# Designing a nanobody against HesB

The target is the Fe-S cluster assembly protein HesB from Nocardioides plantarum.

Target sequence: MLTLTENASTIVRDITAQPEHTETAGLRIAADGDPSSFTIAPVTGAEPADLVVEQAGATVFLDEGAAEVLDDKILDAAIDDQGRVEFALAHQA

Starting nanobody, numbered sequentially along the chain: EVQLLESGGGLVQAGDSLRLSCAASGRTSSIRTMGWFRQAPGKEREFVAAIKLSKDDPYYADSVKGRFTISRDNAKNTVYLQMNSLKPEDTAIYYCAADTAIRLGIPYRESDYNYWGQGTQVTVSS

All structures and effects on binding here are computed predictions, presumably reasonable but not measured.

## The tip of CDR3

The first variant changes R to N at position 32 in the binder's CDR1, and I to W at 102 and I to P at 106 in CDR3. The starting design has no reliable pose, so the old contacts are unknown. Gain, loss or no change in predicted binding?

A large gain, and this becomes the working design. W102 lies against target I15, L27, I40, V85 and F87 and pairs its backbone with I40. Binder N32 only grazes target R84 and V85, as P106 does S36. Tryptophan plausibly fills a hydrophobic pocket, though the edits are not separated here.

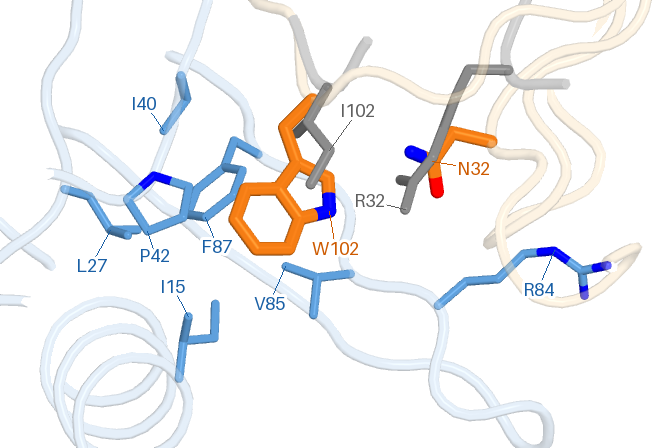
I to W at 102 and R to N at 32 near target I15, I40, R84 and F87, with old side chains gray, new ones orange and target residues blue. In every panel, a dashed line is a polar contact in that particular model; the text follows the consensus of the predictions, so the two can differ.

Reverting W to I at position 102 takes the ring away from target I15, L27, I40, V85 and F87. Would that be worth keeping?

No, predicted binding declines sharply, and no dependable pose remains. Isoleucine is hydrophobic too, so the pocket probably needs tryptophan's size and flat shape.

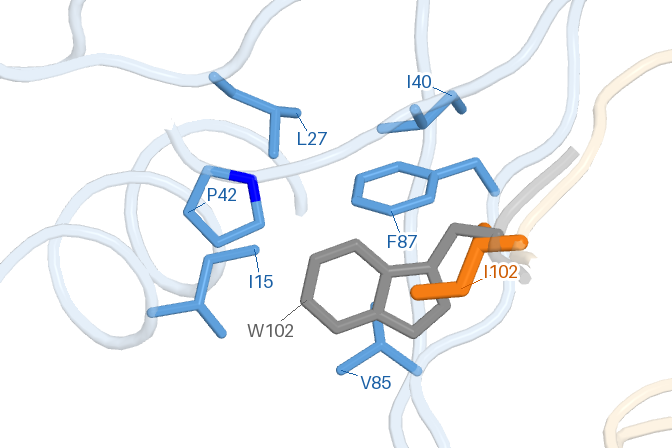
W to I at 102 among target I15, L27, I40, V85 and F87.

Binder R103 forms a salt bridge with target D32, and binder D112 sits near that same acid. L104 nestles among target I29, F38, I40, L75, F87, A88 and L89, pairing its backbone with F38. With R to K at position 103, L to Y at 104 and D to N at 112, would modelled binding be weaker or stronger?

Much weaker, most likely, with no convincing pose. Lysine may not reproduce arginine's bridge, or tyrosine may crowd the leucine site.

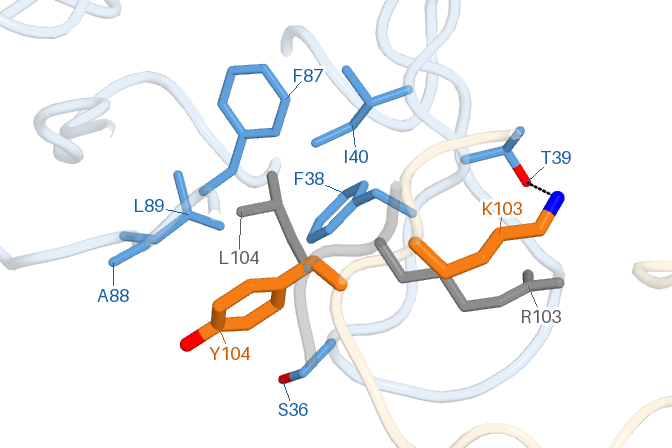
L to Y at 104 and R to K at 103 near target F38, I40, F87 and L89.

Binder R109 also bridges to target D32 and hydrogen-bonds to its backbone. What does R to K at position 109 do alongside R to E at the bridging 103 and L to S at the hydrophobic 104?

It greatly weakens predicted binding, and the binder cannot be placed reliably. Glutamate would face another acid, and serine would leave a nonpolar surface poorly covered. Either could contribute.

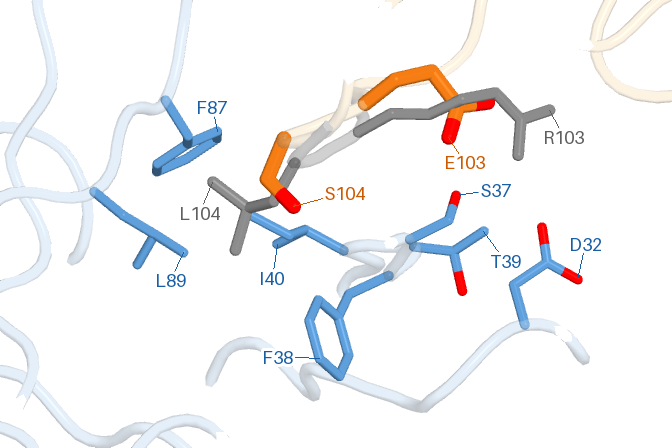
L to S at 104 and R to E at 103, laid onto the earlier pose near target D32, F38 and F87.

## Around the target's acidic loop

Changing only R to Q at position 109 removes one of the charges paired with target D32. Gain, loss or no change?

A predicted loss. Q109 hydrogen-bonds to target D34 instead, and binder K52 no longer packs against target E86. With binder D112 still near target D32, losing the positive charge may leave their repulsion less well offset.

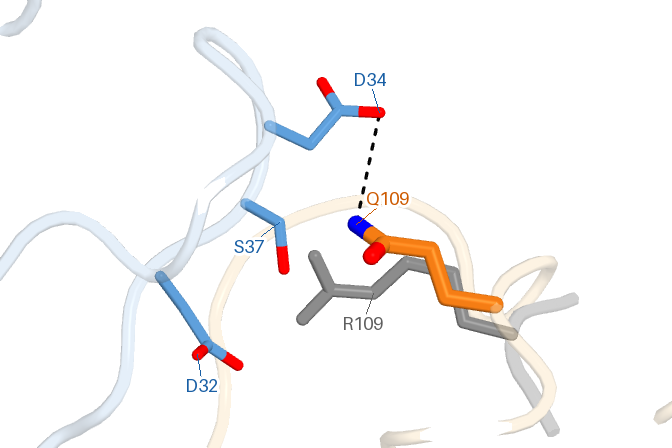
R to Q at 109 near target D32, D34 and S37.

Binder N32 skims target R84 and V85, R103 bridges to target D32, and L104 fills the site by target F38. Would N to G at position 32, R to Y at 103 and L to I at 104 be worth keeping?

No, computed binding declines steeply and the pose becomes uncertain. The missing charge and isoleucine's different branching are both suspects.

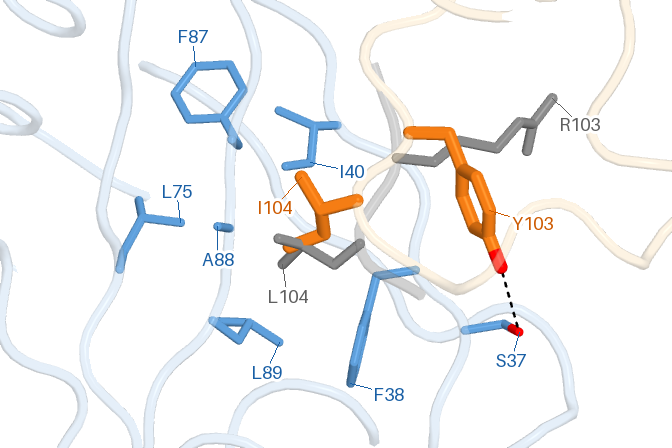
L to I at 104 and R to Y at 103 near target F38, L75, F87 and L89.

Binder S29 brushes target R84, L53 rests against it, and R109 holds target D32. With S to E at position 29, L to A at 53 and R to Y at 109, would predicted binding be weaker or stronger?

Weaker, most likely. E29 finds no steady partner, A53 still meets R84, and Y109 lies against target D34 and hydrogen-bonds to S36. Binder T28 loses its backbone bond to R84, and K52 its packing against target E86. The cost cannot be assigned to one edit.

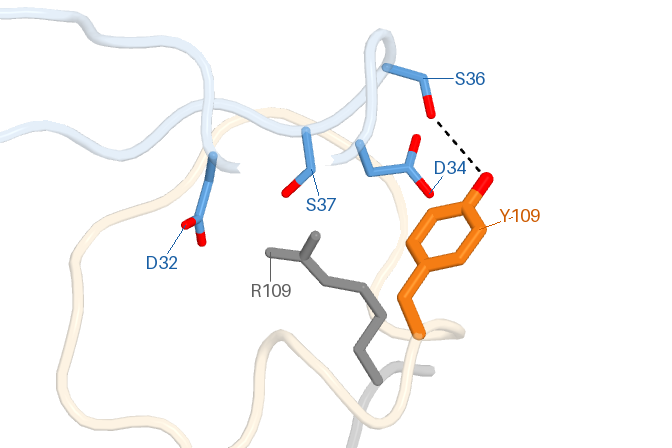
R to Y at 109 near target D32, D34, S36 and S37.

Binder Y59 has no lasting target contact, while R109 and D112 present opposite charges to target D32. What do Y to F at position 59, R to Y at 109 and D to Q at 112 do together?

They strengthen predicted binding, and all three join the working design. Y109 lies against target D34 and P35, Q112 hydrogen-bonds to target S37, and binder S111 to D34. The T28 bond and K52 packing are again lost. Since Y109 also appears in a losing variant, context seems to matter: removing the acid at 112 may make the arginine dispensable.

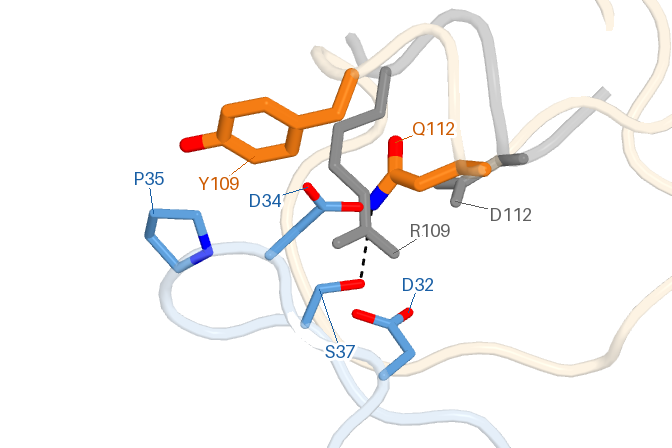
R to Y at 109 and D to Q at 112 near target D32, D34, P35 and S37.

Binder T28 and S29 now only graze target R84, while Y109 covers target D34 and P35. Gain, loss or no change from T to S at position 28, S to G at 29 and Y to L at 109?

A loss in modelled binding. Both CDR1 residues still graze R84, but L109 packs against D34 alone, and binder S111 loses its hydrogen bond. An aromatic ring may suit the proline surface better.

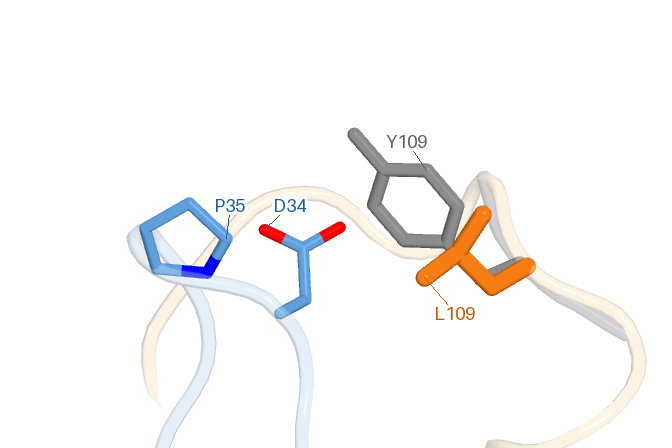
Y to L at 109 beside target D34 and P35.

Binder S54 sits against target R84 and E86, hydrogen-bonding to the latter, while R103 and Y109 hold the acidic loop. Would S to Q at position 54, R to I at 103 and Y to R at 109 be worth keeping?

No, predicted binding declines greatly. Q54 keeps the packing without the bond, and I103 merely brushes target F38. New salt bridges, from R109 to target D34 and binder K55 to E86, do not compensate, nor do new hydrogen bonds. Losing the bridge from 103 is a likely cause.

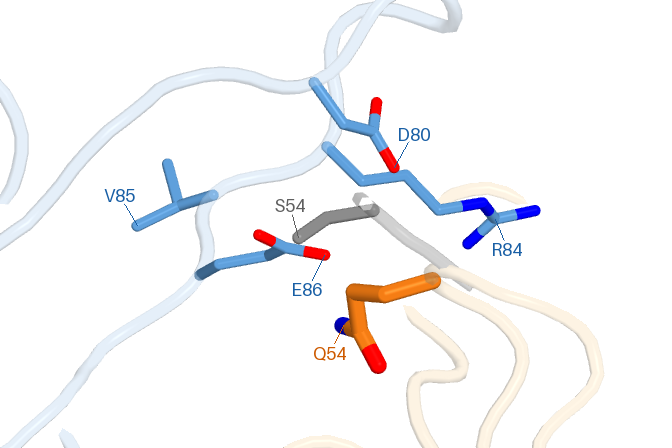
S to Q at 54 near target D80, R84, V85 and E86.

What does R to H at position 103 do by itself, replacing the salt-bridge partner of target D32?

It greatly weakens computed binding. H103 packs against and hydrogen-bonds to target T39. Binder Y109 shifts from target P35 toward S37 and bonds to D34, which binder S111 releases. Histidine, shorter and mostly neutral, probably cannot hold D32 as arginine does.

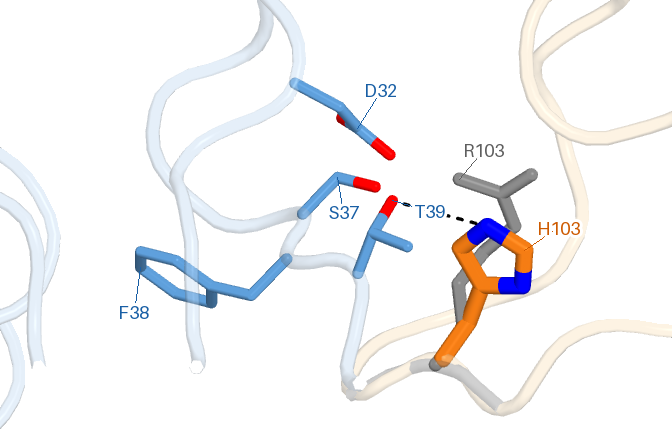
R to H at 103 near target D32, S37, F38 and T39.

## The target's strands and neighboring loop

Binder K52 lightly touches target E86, L53 leans on R84, and W102 occupies the pocket of target I15, I40, V85 and F87. With K to R at position 52, L to F at 53 and W to I at 102, would predicted binding be weaker or stronger?

Far weaker, most likely, with no trustworthy pose. Removing tryptophan alone has the same effect earlier, so this says little about the two CDR2 edits.

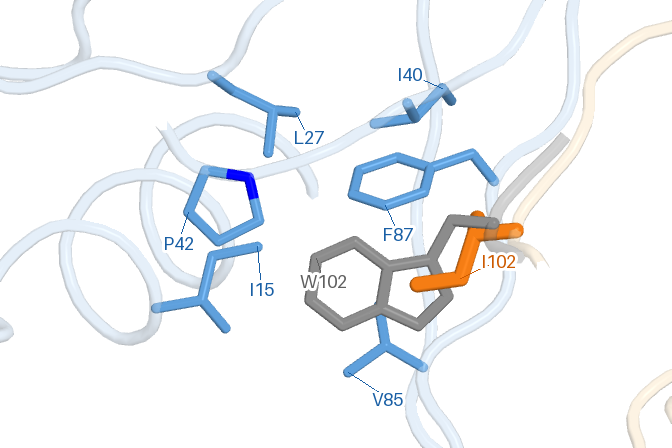
W to I at 102 beside target I15, I40, P42, V85 and F87.

Gain, loss or no change from R to G at position 103, which removes the whole side chain that reaches target D32?

A large predicted loss, leaving no settled pose. Besides giving up the salt bridge, glycine may loosen the backbone between binder W102 and L104.

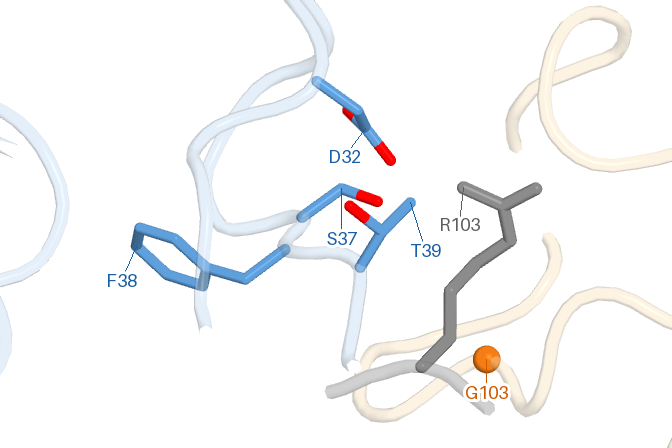
R to G at 103, laid onto the earlier pose near target D32, S37, F38 and T39.

Binder S29, N32 and K52 make only glancing contacts along target R84, V85 and E86. What do S to R at position 29, N to Y at 32 and K to Q at 52 do?

They weaken modelled binding greatly. R29 grazes R84, Y32 packs against it, and Q52 has no steady contact. Adding a positive charge near R84 and removing one near E86 may both hurt, though such light contacts hardly explain the size of the loss.

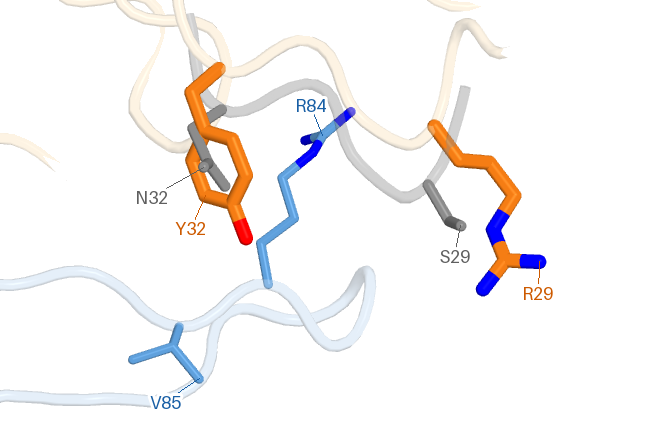
N to Y at 32 and S to R at 29 beside target R84 and V85.

Binder N32 skims target R84 and V85, G105 skims S36, and Y109 rests on D34 and P35. Would N to K at position 32, G to I at 105 and Y to R at 109 be worth keeping?

No, predicted binding falls sharply and no clear pose emerges. Lysine may repel R84, or CDR3 may need glycine's flexibility, but neither idea is tested alone.

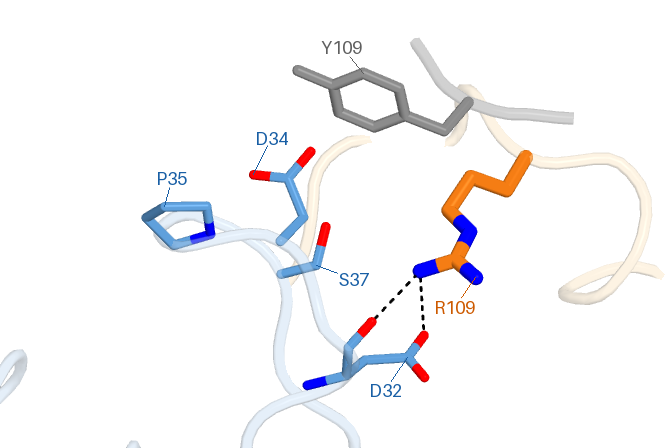
Y to R at 109 near target D32, D34, P35 and S37.

Binder S54 packs against target R84 and E86 and hydrogen-bonds to E86. With S to A at position 54, would predicted binding be weaker or stronger?

Stronger, most likely, and the edit enters the working design. A54 fits against target R84, V85 and E86. Binder T28 regains its bond to R84, K52 packs against E86, and K55 reaches target A78, although L104 loses target I29 and I40. A small nonpolar side chain may seat CDR2 better, outweighing the lost hydrogen bond.

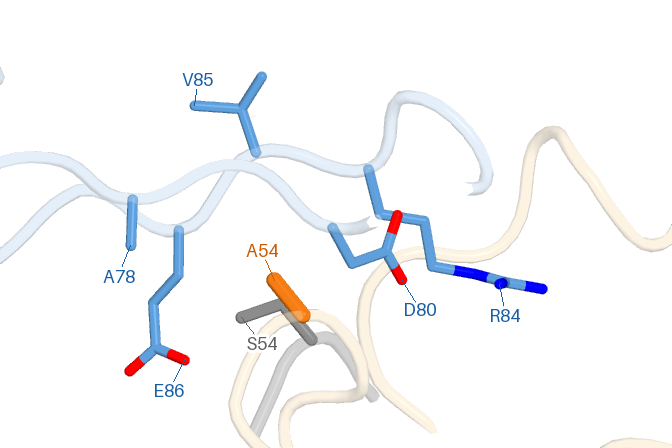
S to A at 54 near target A78, R84, V85 and E86.

Binder L53 contacts target R84, K55 lies against A78 and E86, and R103 bridges to target D32. Gain, loss or no change from L to G at position 53, K to R at 55 and R to Q at 103?

A large computed loss, without a reliable pose. This matches every other replacement of R103, though the CDR2 edits may contribute.

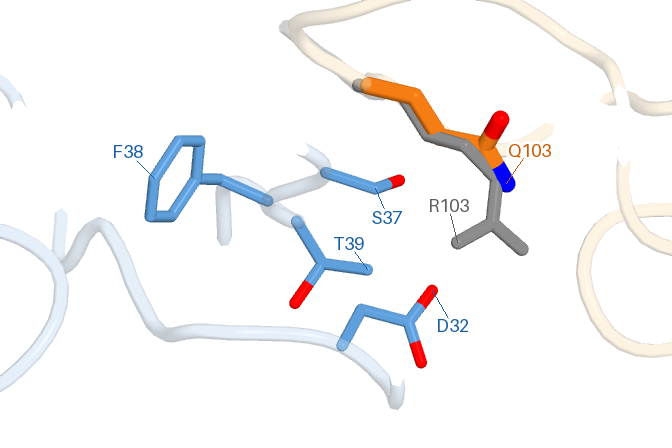
R to Q at 103 near target D32, S37, F38 and T39.

Binder K52 meets target E86, A54 lies along R84 to E86, and L104 sits among target F38, L70, L75, F87, A88 and L89. Would K to T at position 52, A to L at 54 and L to F at 104 be worth keeping?

No, expected binding declines heavily and the binder's placement becomes uncertain. Larger side chains at 54 and 104 may overfill their sites despite being hydrophobic.

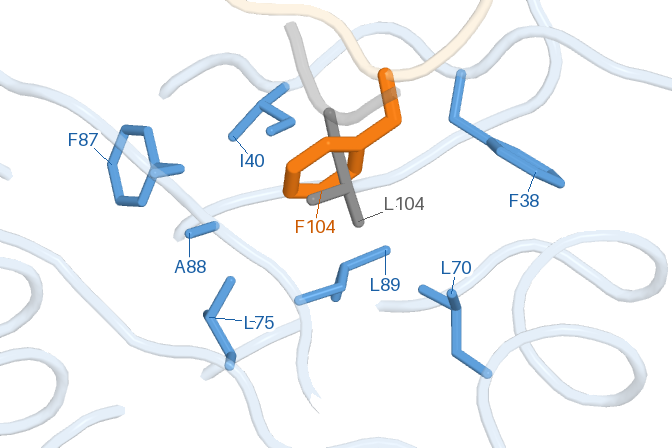
L to F at 104 among target F38, L70, L75, F87 and L89.

Binder N32 grazes target R84 and V85, D57 lies against the like-charged target E86, and S111 hydrogen-bonds to target D34. With N to D at position 32, D to L at 57 and S to T at 111, would predicted binding be weaker or stronger?

Much weaker, most likely. The new aspartate only brushes V85, L57 has no stable partner, and T111 scarcely reaches D34. Binder L104 regains target I40, but A54 loses R84 and V85, and K55 loses target A78. Poorer seating of CDR2 may outweigh any relief from charge repulsion.

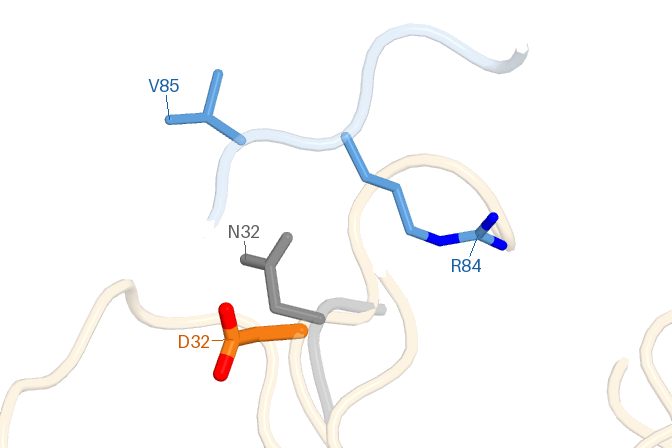
N to D at binder position 32 beside target R84 and V85.

## The whole interface

The best design is the working design with A54, predicted to bind far better than the start. It carries R to N at position 32, S to A at 54, Y to F at 59, I to W at 102, I to P at 106, R to Y at 109 and D to Q at 112.

Final sequence: EVQLLESGGGLVQAGDSLRLSCAASGRTSSINTMGWFRQAPGKEREFVAAIKLAKDDPFYADSVKGRFTISRDNAKNTVYLQMNSLKPEDTAIYYCAADTAWRLGPPYYESQYNYWGQGTQVTVSS

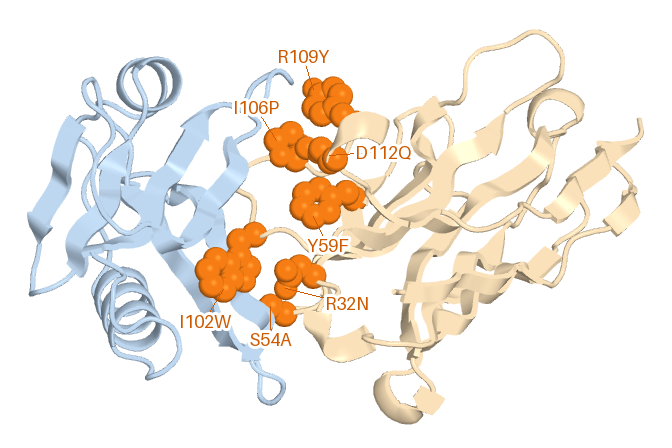
The final complex, with the target pale blue, the binder pale orange and side chains that differ from the start as orange spheres.

The predictions favor an interface built on binder positions 102 to 104: tryptophan in the pocket around target I15, I40 and F87, arginine paired with target D32, and leucine against target F38, L75 and L89. Backbone hydrogen bonds to target I40 and F38 align this segment. Single edits support W102 and R103, whereas the case for L104 rests on contacts and combined edits.

Around that core, they favor a small nonpolar alanine at binder position 54 against target R84 to E86. Less certainly, they favor an aromatic residue at 109 and neutral hydrogen-bonding residues at 111 and 112 beside the target's acidic loop. They argue against shrinking 102, replacing arginine at 103 or reshaping 104, and suggest caution with bulk at 54 or 105 and with charge changes near target R84 and E86.